# Designing an antibody against the polar face of HlyU

The site on HlyU, a transcriptional activator from Alphaproteobacteria, mixes glutamines and charges of both signs with small nonpolar patches. Water already suits those polar groups, so a binder that covers them must offer replacement partners.

The target sequence, possibly one domain of the protein: MAGFFSNLFGGGNKDGRPAPAETVEYNGYHITPEPLADGGQFRIAALIECDVGGERKSHQLIRADVLSDYDAAVEASLSKARQAIDQQGTALFD

The starting antibody Fv: VH: QVQLVQSGAEVKKPGASVKVSCKASGYTFTKYLIHWVRQAPGQGLEWMGYINPNGGDKKYNEKFKGKATMTSDTSASTAYMELSSLRSDDTAVYYCARSELFDNYLDYWGQGTTVTVSS VL: DIVMTQSPSTLSASVGDRVTITCKASQSILRFLAWYQQKPGKAPKLLISDASRLQSGVPSRFSGSGSGTEFTLTISSLQPDDFATYFCQQDFEVPPTFGQGTKLEIK

Structure prediction before any mutation:
């Protein structure tokens, strides 16, 4: 279902999609929280990016955790992305 | 079964250093974090930091930066923690413990290593 | 750092009692909370993760609940093996921090 995760927000809050969460810089990485709509809740997710050896690398962090509040899901997505970076560094991109 | 076996008790004088080992077995050492937790006599638990044996990435609790040094040897499936410039208030039980990646829930613990610092 | 505060500090109870232990966080930690059991002279043992997820091999009489800033550990029918000290721990942010502990004693 192409619109499964994206359709949860648009109709419920106003006539458009929610604004993308802002990209945050952390230890040379760029984190864009991207909570995914999941059955009326939001799955913890973030895009993590870093320049490694002159190449922009990315990792899609997606967790099983779901939360009912979008702003809480953004906060949790950032927190868990920072933990993933701290634990693995550039091995995130392998 | 997952097991973490730590080195034995140590008695040290102030100013000395100590290196505690934590040997892992029953799982793939490089797929989990190793954490260090201290428990001073009659007190609660304090998280000291972790090391990721895959690649050697580390995170220290700010309180223990400069005091603790964490390392690992993947060929021996062993993590180490060295405490430097020991003082009497470093007297505690030091635990190693394991977590999965992306979380810091400590699912398996070593038996603990008592470090006593006295003159 | 996020401060975790447990209550009560000491709890006296009899075998068969239902007991509850409370853990409060100084800020919302959503549901990122664990409970540990520690017996004298032994390492802690993980009982519950993510506020309510029972670890493999932990008896079903243990349960956890809560979210945000307030969490509870419940033992539905206390057994002799349950007399220990219990710690909560947050995993919302680094450093993970522990509550000060609740000692559960036999009455």

Nothing here is measured: the structures are predictions, and each effect on binding reflects a model's assessment of the interface. Antibody residues are marked HC (heavy chain) or LC (light chain), and unmarked residues belong to HlyU. Numbering is sequential along each chain. Each variant makes one change to the best design so far, called the reference.

## The light-chain loops and HC CDR3

Problem: What does L to V at position 30 do in LC CDR1?

Solution: Computed binding goes up, and this variant becomes the reference. Leucine rests against A76, while valine reaches L67. A compact, branched side chain may fit this nonpolar patch better.

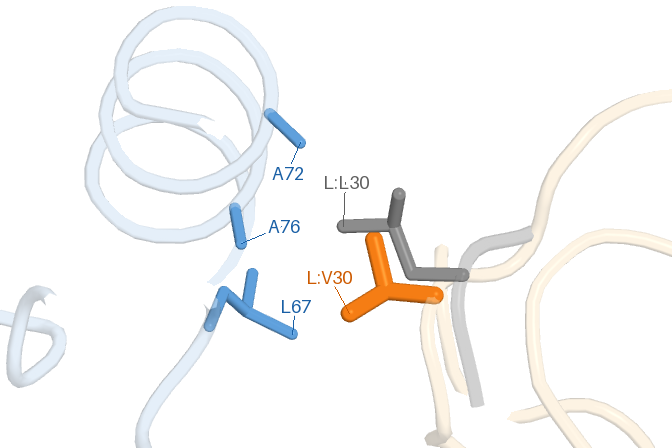
LC L to V at position 30, with the old side chain gray, the new one orange, and target L67, A72 and A76 blue. These views use one predicted model apiece and draw its polar contacts as dashes; the text goes by what most predictions agree on, which may be fewer bonds.

Problem: How does D to E at position 91 fare in LC CDR3?

Solution: The calculation disfavors it. The salt bridge to K80 survives, but backbone hydrogen bonds with K80 and Q83 disappear, and HC F102 leaves L61. The extra methylene may shift the surrounding interface.

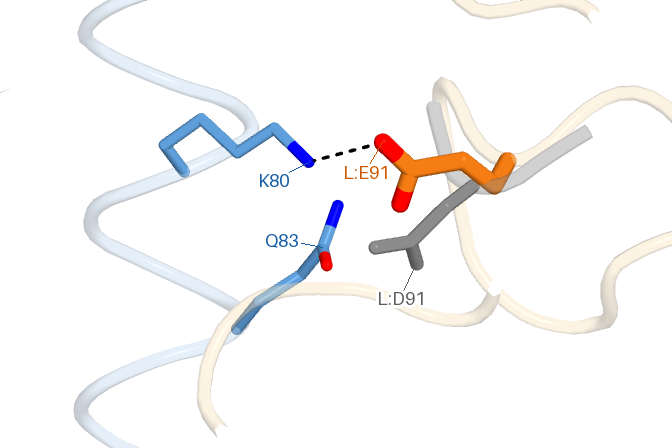
LC D to E at position 91, with target K80 and Q83.

Problem: What about L to V at position 101 in HC CDR3?

Solution: This is predicted to be harmful, so leucine stays. Both side chains lie against Q88, so the contacts do not explain the difference.

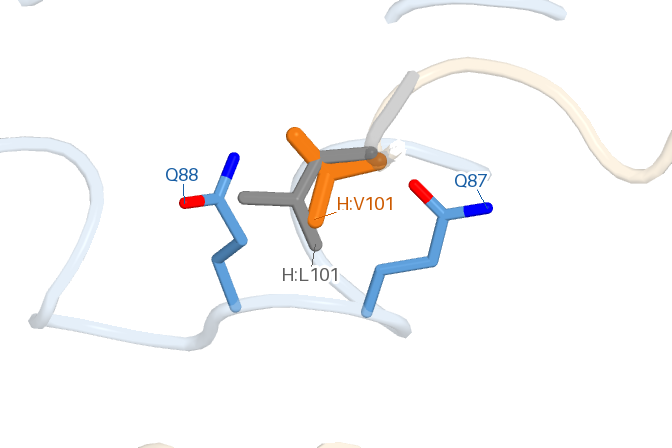
HC L to V at position 101, with target Q87 and Q88.

Problem: What follows from F to L at position 32 in LC CDR1?

Solution: Computed binding goes down sharply. Phenylalanine covers D65, A76 and K80, whereas the leucine variant cannot be placed reliably on the target. The broad ring may help seat the light chain.

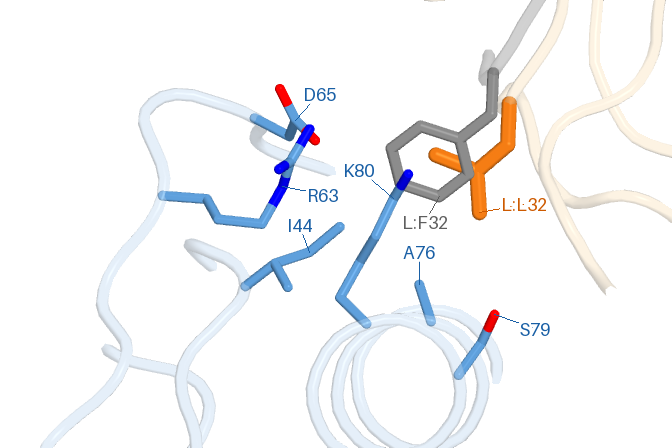
LC F to L at position 32, with target residues including D65, A76 and K80.

## HC CDR2 and the CDR1 loops

Problem: What does D to I at position 57 do in HC CDR2?

Solution: It is predicted to be helpful and joins LC V30 in the reference. Aspartate only grazes the stretch from D86 to G89, while isoleucine settles against Q87 and Q88. Despite their polar tips, glutamines have methylene groups that offer a packing surface.

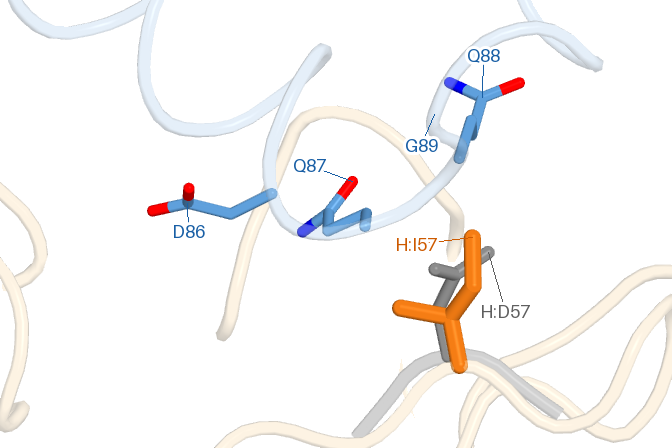
HC D to I at position 57, with target D86 through G89.

Problem: How does LC F to L at position 32 fare in this new reference?

Solution: It is again computed to be unfavorable. Leucine keeps the contact with K80 but loses A76, and the salt bridge from HC K59 to D86 breaks. Leucine seems unable to span the surface that the ring covers.

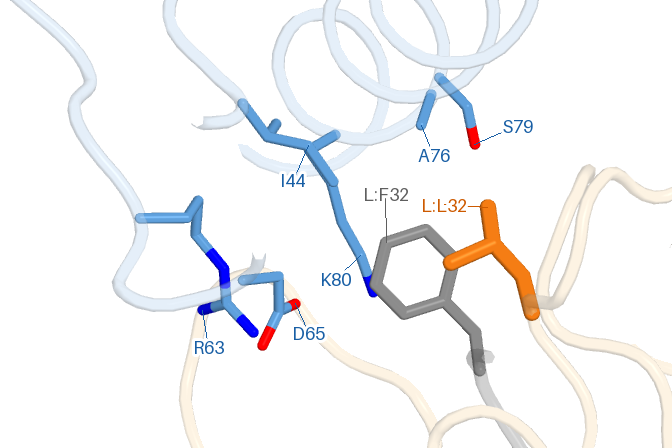
LC F to L at position 32, with target residues including A76 and K80.

Problem: What happens with L to W at position 33 in HC CDR1?

Solution: The calculation strongly disfavors it. Leucine sits against Q87, but tryptophan yields no trustworthy bound arrangement. Its double ring may be too bulky here.

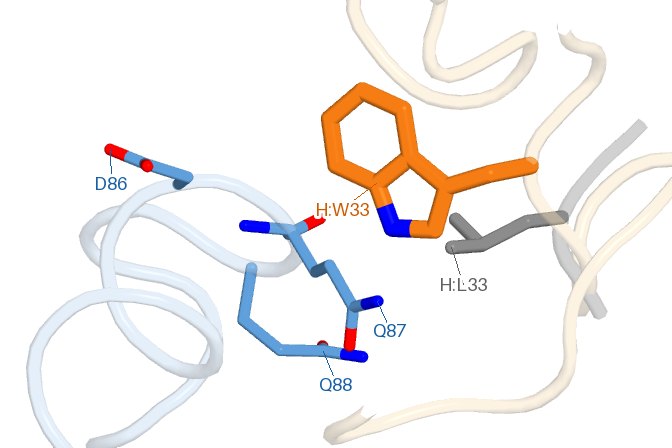
HC L to W at position 33, with target D86, Q87 and Q88.

## Along the target helix, from K80 to Q88

Problem: What is the effect of LC D to S at position 91?

Solution: It is predicted to be very harmful. Serine keeps a backbone hydrogen bond with Q83 but gives up the other Q83 bond and the K80 salt bridge. HC F102 also loses contacts with R63 and L92, so the cost may extend beyond the missing charge.

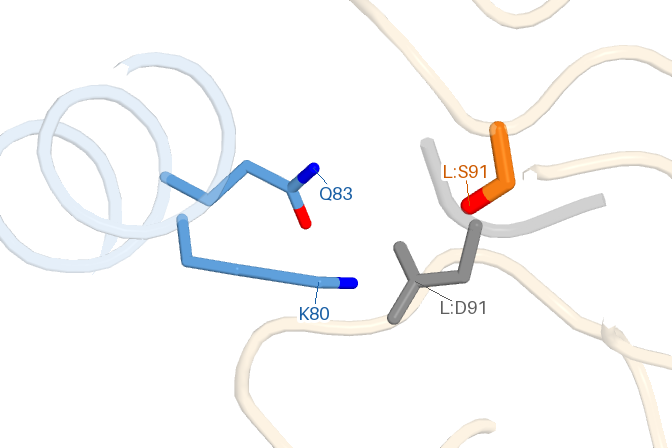
LC D to S at position 91, with target K80 and Q83.

Problem: How does HC I to E at position 57 compare?

Solution: Computed binding is about the same, and isoleucine stays. Glutamate also lies along Q87 and Q88, and reaches G89. This suggests that contact with the glutamines matters more than being nonpolar.

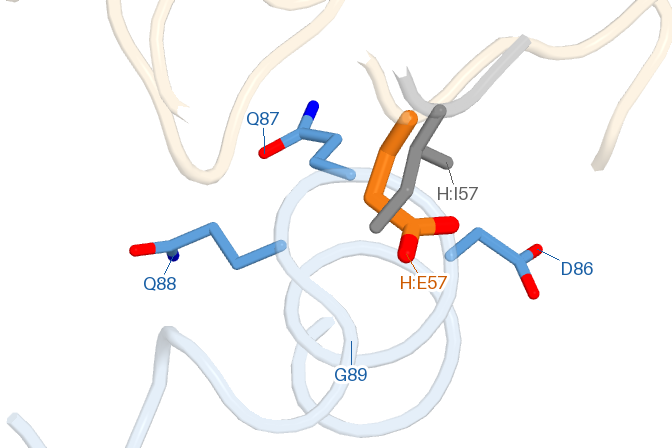
HC I to E at position 57, with target D86 through G89.

Problem: And HC I to G at position 57?

Solution: Computed binding drops steeply. Glycine makes no lasting contact with the target, and HC L101 loses Q88 too. That fits a need for a side chain able to reach the glutamine pair.

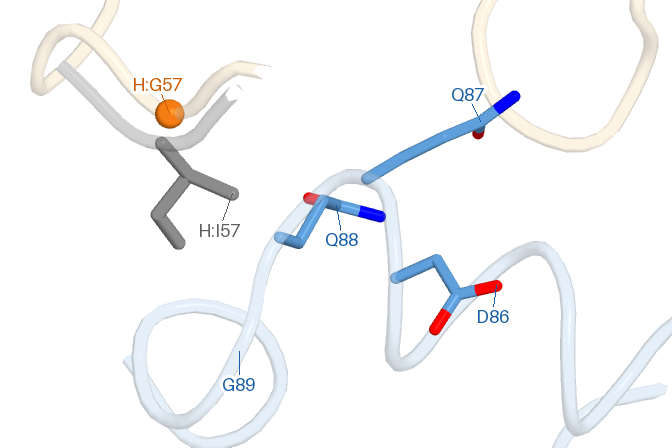
HC I to G at position 57, with target D86 through G89.

Problem: What does N to Y at position 104 do in HC CDR3?

Solution: It is computed to be highly unfavorable. Tyrosine trades a hydrogen bond to Q87 for packing against Q83. HC D103 also loses its backbone bond with Q87, and HC L101 leaves Q88, suggesting that the ring displaces the loop.

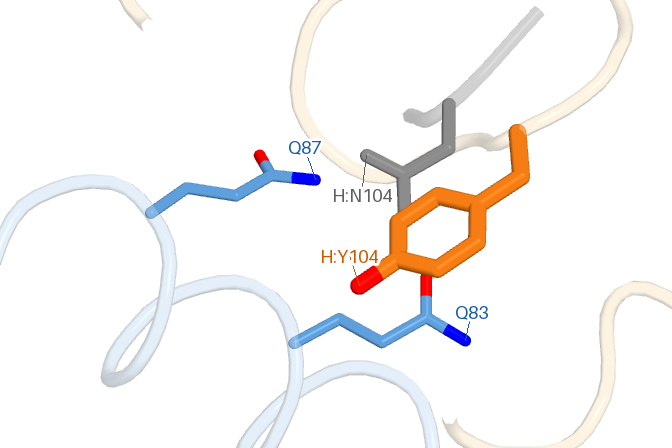
HC N to Y at position 104, with target Q83 and Q87.

Problem: What comes of HC L to Y at position 33?

Solution: This is predicted to be very harmful. With tyrosine replacing the leucine against Q87, the model finds no dependable placement. As with tryptophan, a poorly fitting ring is a plausible cause.

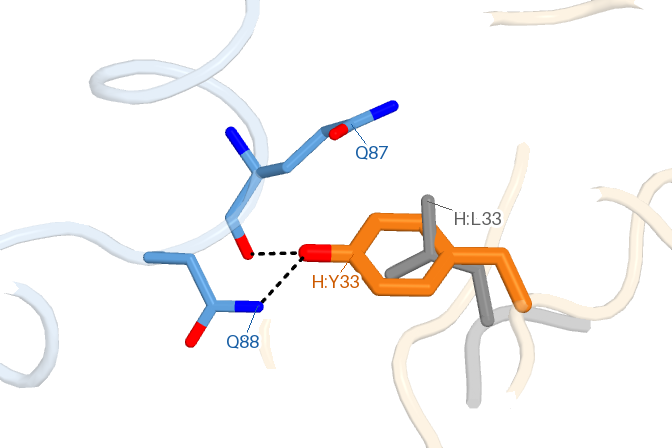
HC L to Y at position 33, with target Q87 and Q88.

## The CDR3 loops and HC CDR1

Problem: How does E to H at position 93 fare in LC CDR3?

Solution: It is predicted to be harmless but is not carried forward. Glutamate only brushes Q83, and histidine only brushes S79, as expected of a peripheral position. A new contact between LC F32 and I44 brings no clear gain.

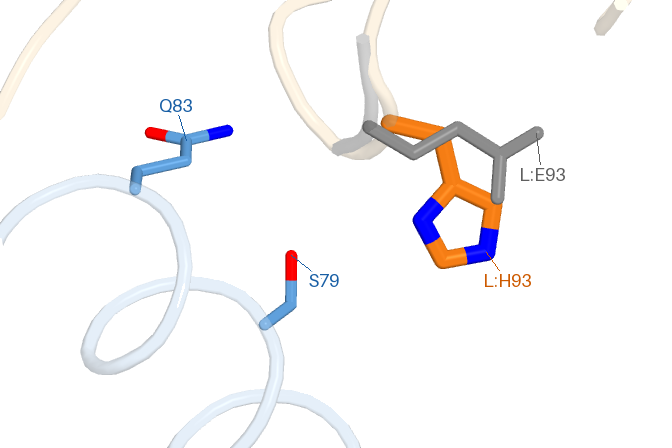
LC E to H at position 93, with target S79 and Q83.

Problem: What about HC N to S at position 104?

Solution: Computed binding goes down. Serine loses the Q87 hydrogen bond and merely skims Q83, while HC Y50 and HC F102 also shed contacts. Both a larger and a smaller replacement lose that bond, suggesting that asparagine's reach and amide suit this spot.

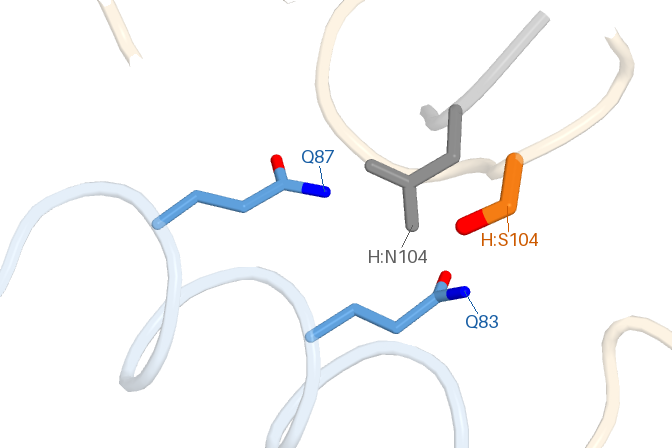
HC N to S at position 104, with target Q83 and Q87.

Problem: What follows from F to Q at position 92 in LC CDR3?

Solution: The calculation is roughly indifferent, and the reference stands. The ring's packing against S79 goes, but the backbone hydrogen bond with S79 remains. The main chain may be the more useful part of this residue.

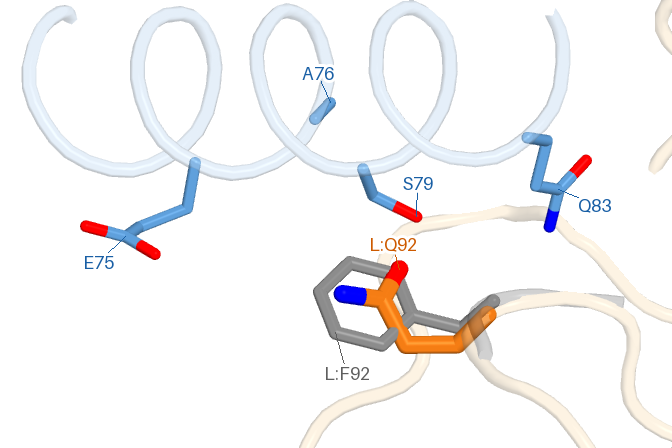
LC F to Q at position 92, with target E75, A76, S79 and Q83.

Problem: What happens with LC D to Y at position 91?

Solution: Computed binding holds about level, so aspartate stays. Tyrosine loses the K80 salt bridge and the Q83 bonds but makes a backbone hydrogen bond with K80. Some heavy-chain contacts go, while LC F32 gains I44 and LC V94 gains Q83. That new packing may compensate, so the salt bridge does not appear indispensable.

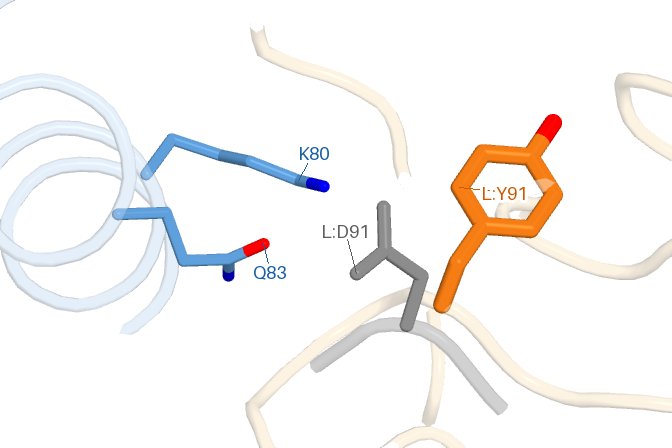
LC D to Y at position 91, with target K80 and Q83.

Problem: What does HC L to P at position 33 do?

Solution: It is strongly disfavored by the calculation. Proline hardly reaches Q87, and HC F102 leaves L61. New contacts, including a salt bridge from LC R53 to D65, do not make up the loss. Together with the aromatic variants, this suggests a need for leucine's particular shape.

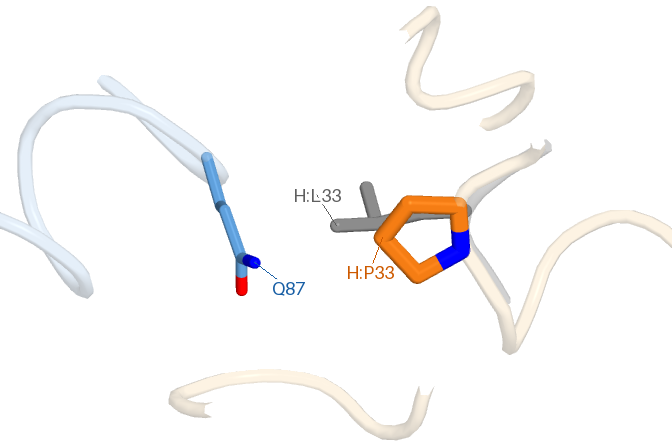
HC L to P at position 33, with target Q87.

## The whole interface

The best design carries two changes, LC L to V at position 30 and HC D to I at position 57. Its computed binding is far better than the starting antibody's, although the predicted interface is only moderately confident.

Its sequence: VH: QVQLVQSGAEVKKPGASVKVSCKASGYTFTKYLIHWVRQAPGQGLEWMGYINPNGGIKKYNEKFKGKATMTSDTSASTAYMELSSLRSDDTAVYYCARSELFDNYLDYWGQGTTVTVSS VL: DIVMTQSPSTLSASVGDRVTITCKASQSIVRFLAWYQQKPGKAPKLLISDASRLQSGVPSRFSGSGSGTEFTLTISSLQPDDFATYFCQQDFEVPPTFGQGTKLEIK

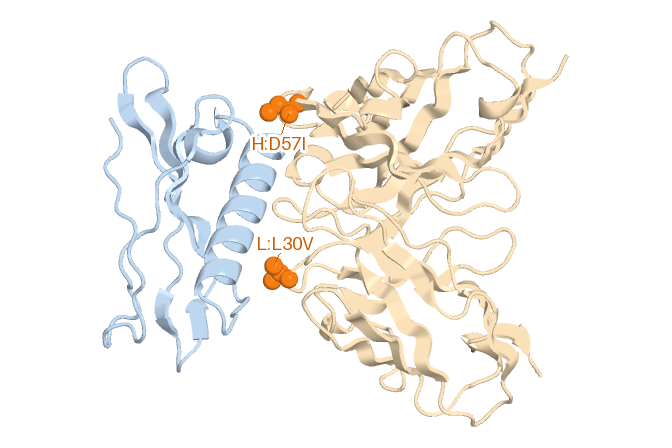
The final complex, with the target pale blue, the binder pale orange and the changed side chains as orange spheres.

The predictions favor a heavy chain fitted closely around Q87 and Q88. That means leucine at HC 33 and HC 101, a hydrogen-bonding asparagine at HC 104, and a side chain at HC 57 that reaches both glutamines, such as isoleucine or glutamate. HC Y50, HC N52, HC K59, HC F102 and HC D103 add modelled hydrogen bonds, salt bridges and packing, though no variant tests them.

On the light chain, the predictions favor a compact valine at LC 30 beside L67 and A76, and a phenylalanine at LC 32 across A76 and K80. LC 91 accepts aspartate or tyrosine, while LC 92 and LC 93 each tolerate the one replacement tried.

The calculation argues against large rings or proline at HC 33, glycine or aspartate at HC 57, valine at HC 101, tyrosine or serine at HC 104, leucine at LC 32, and glutamate or serine at LC 91.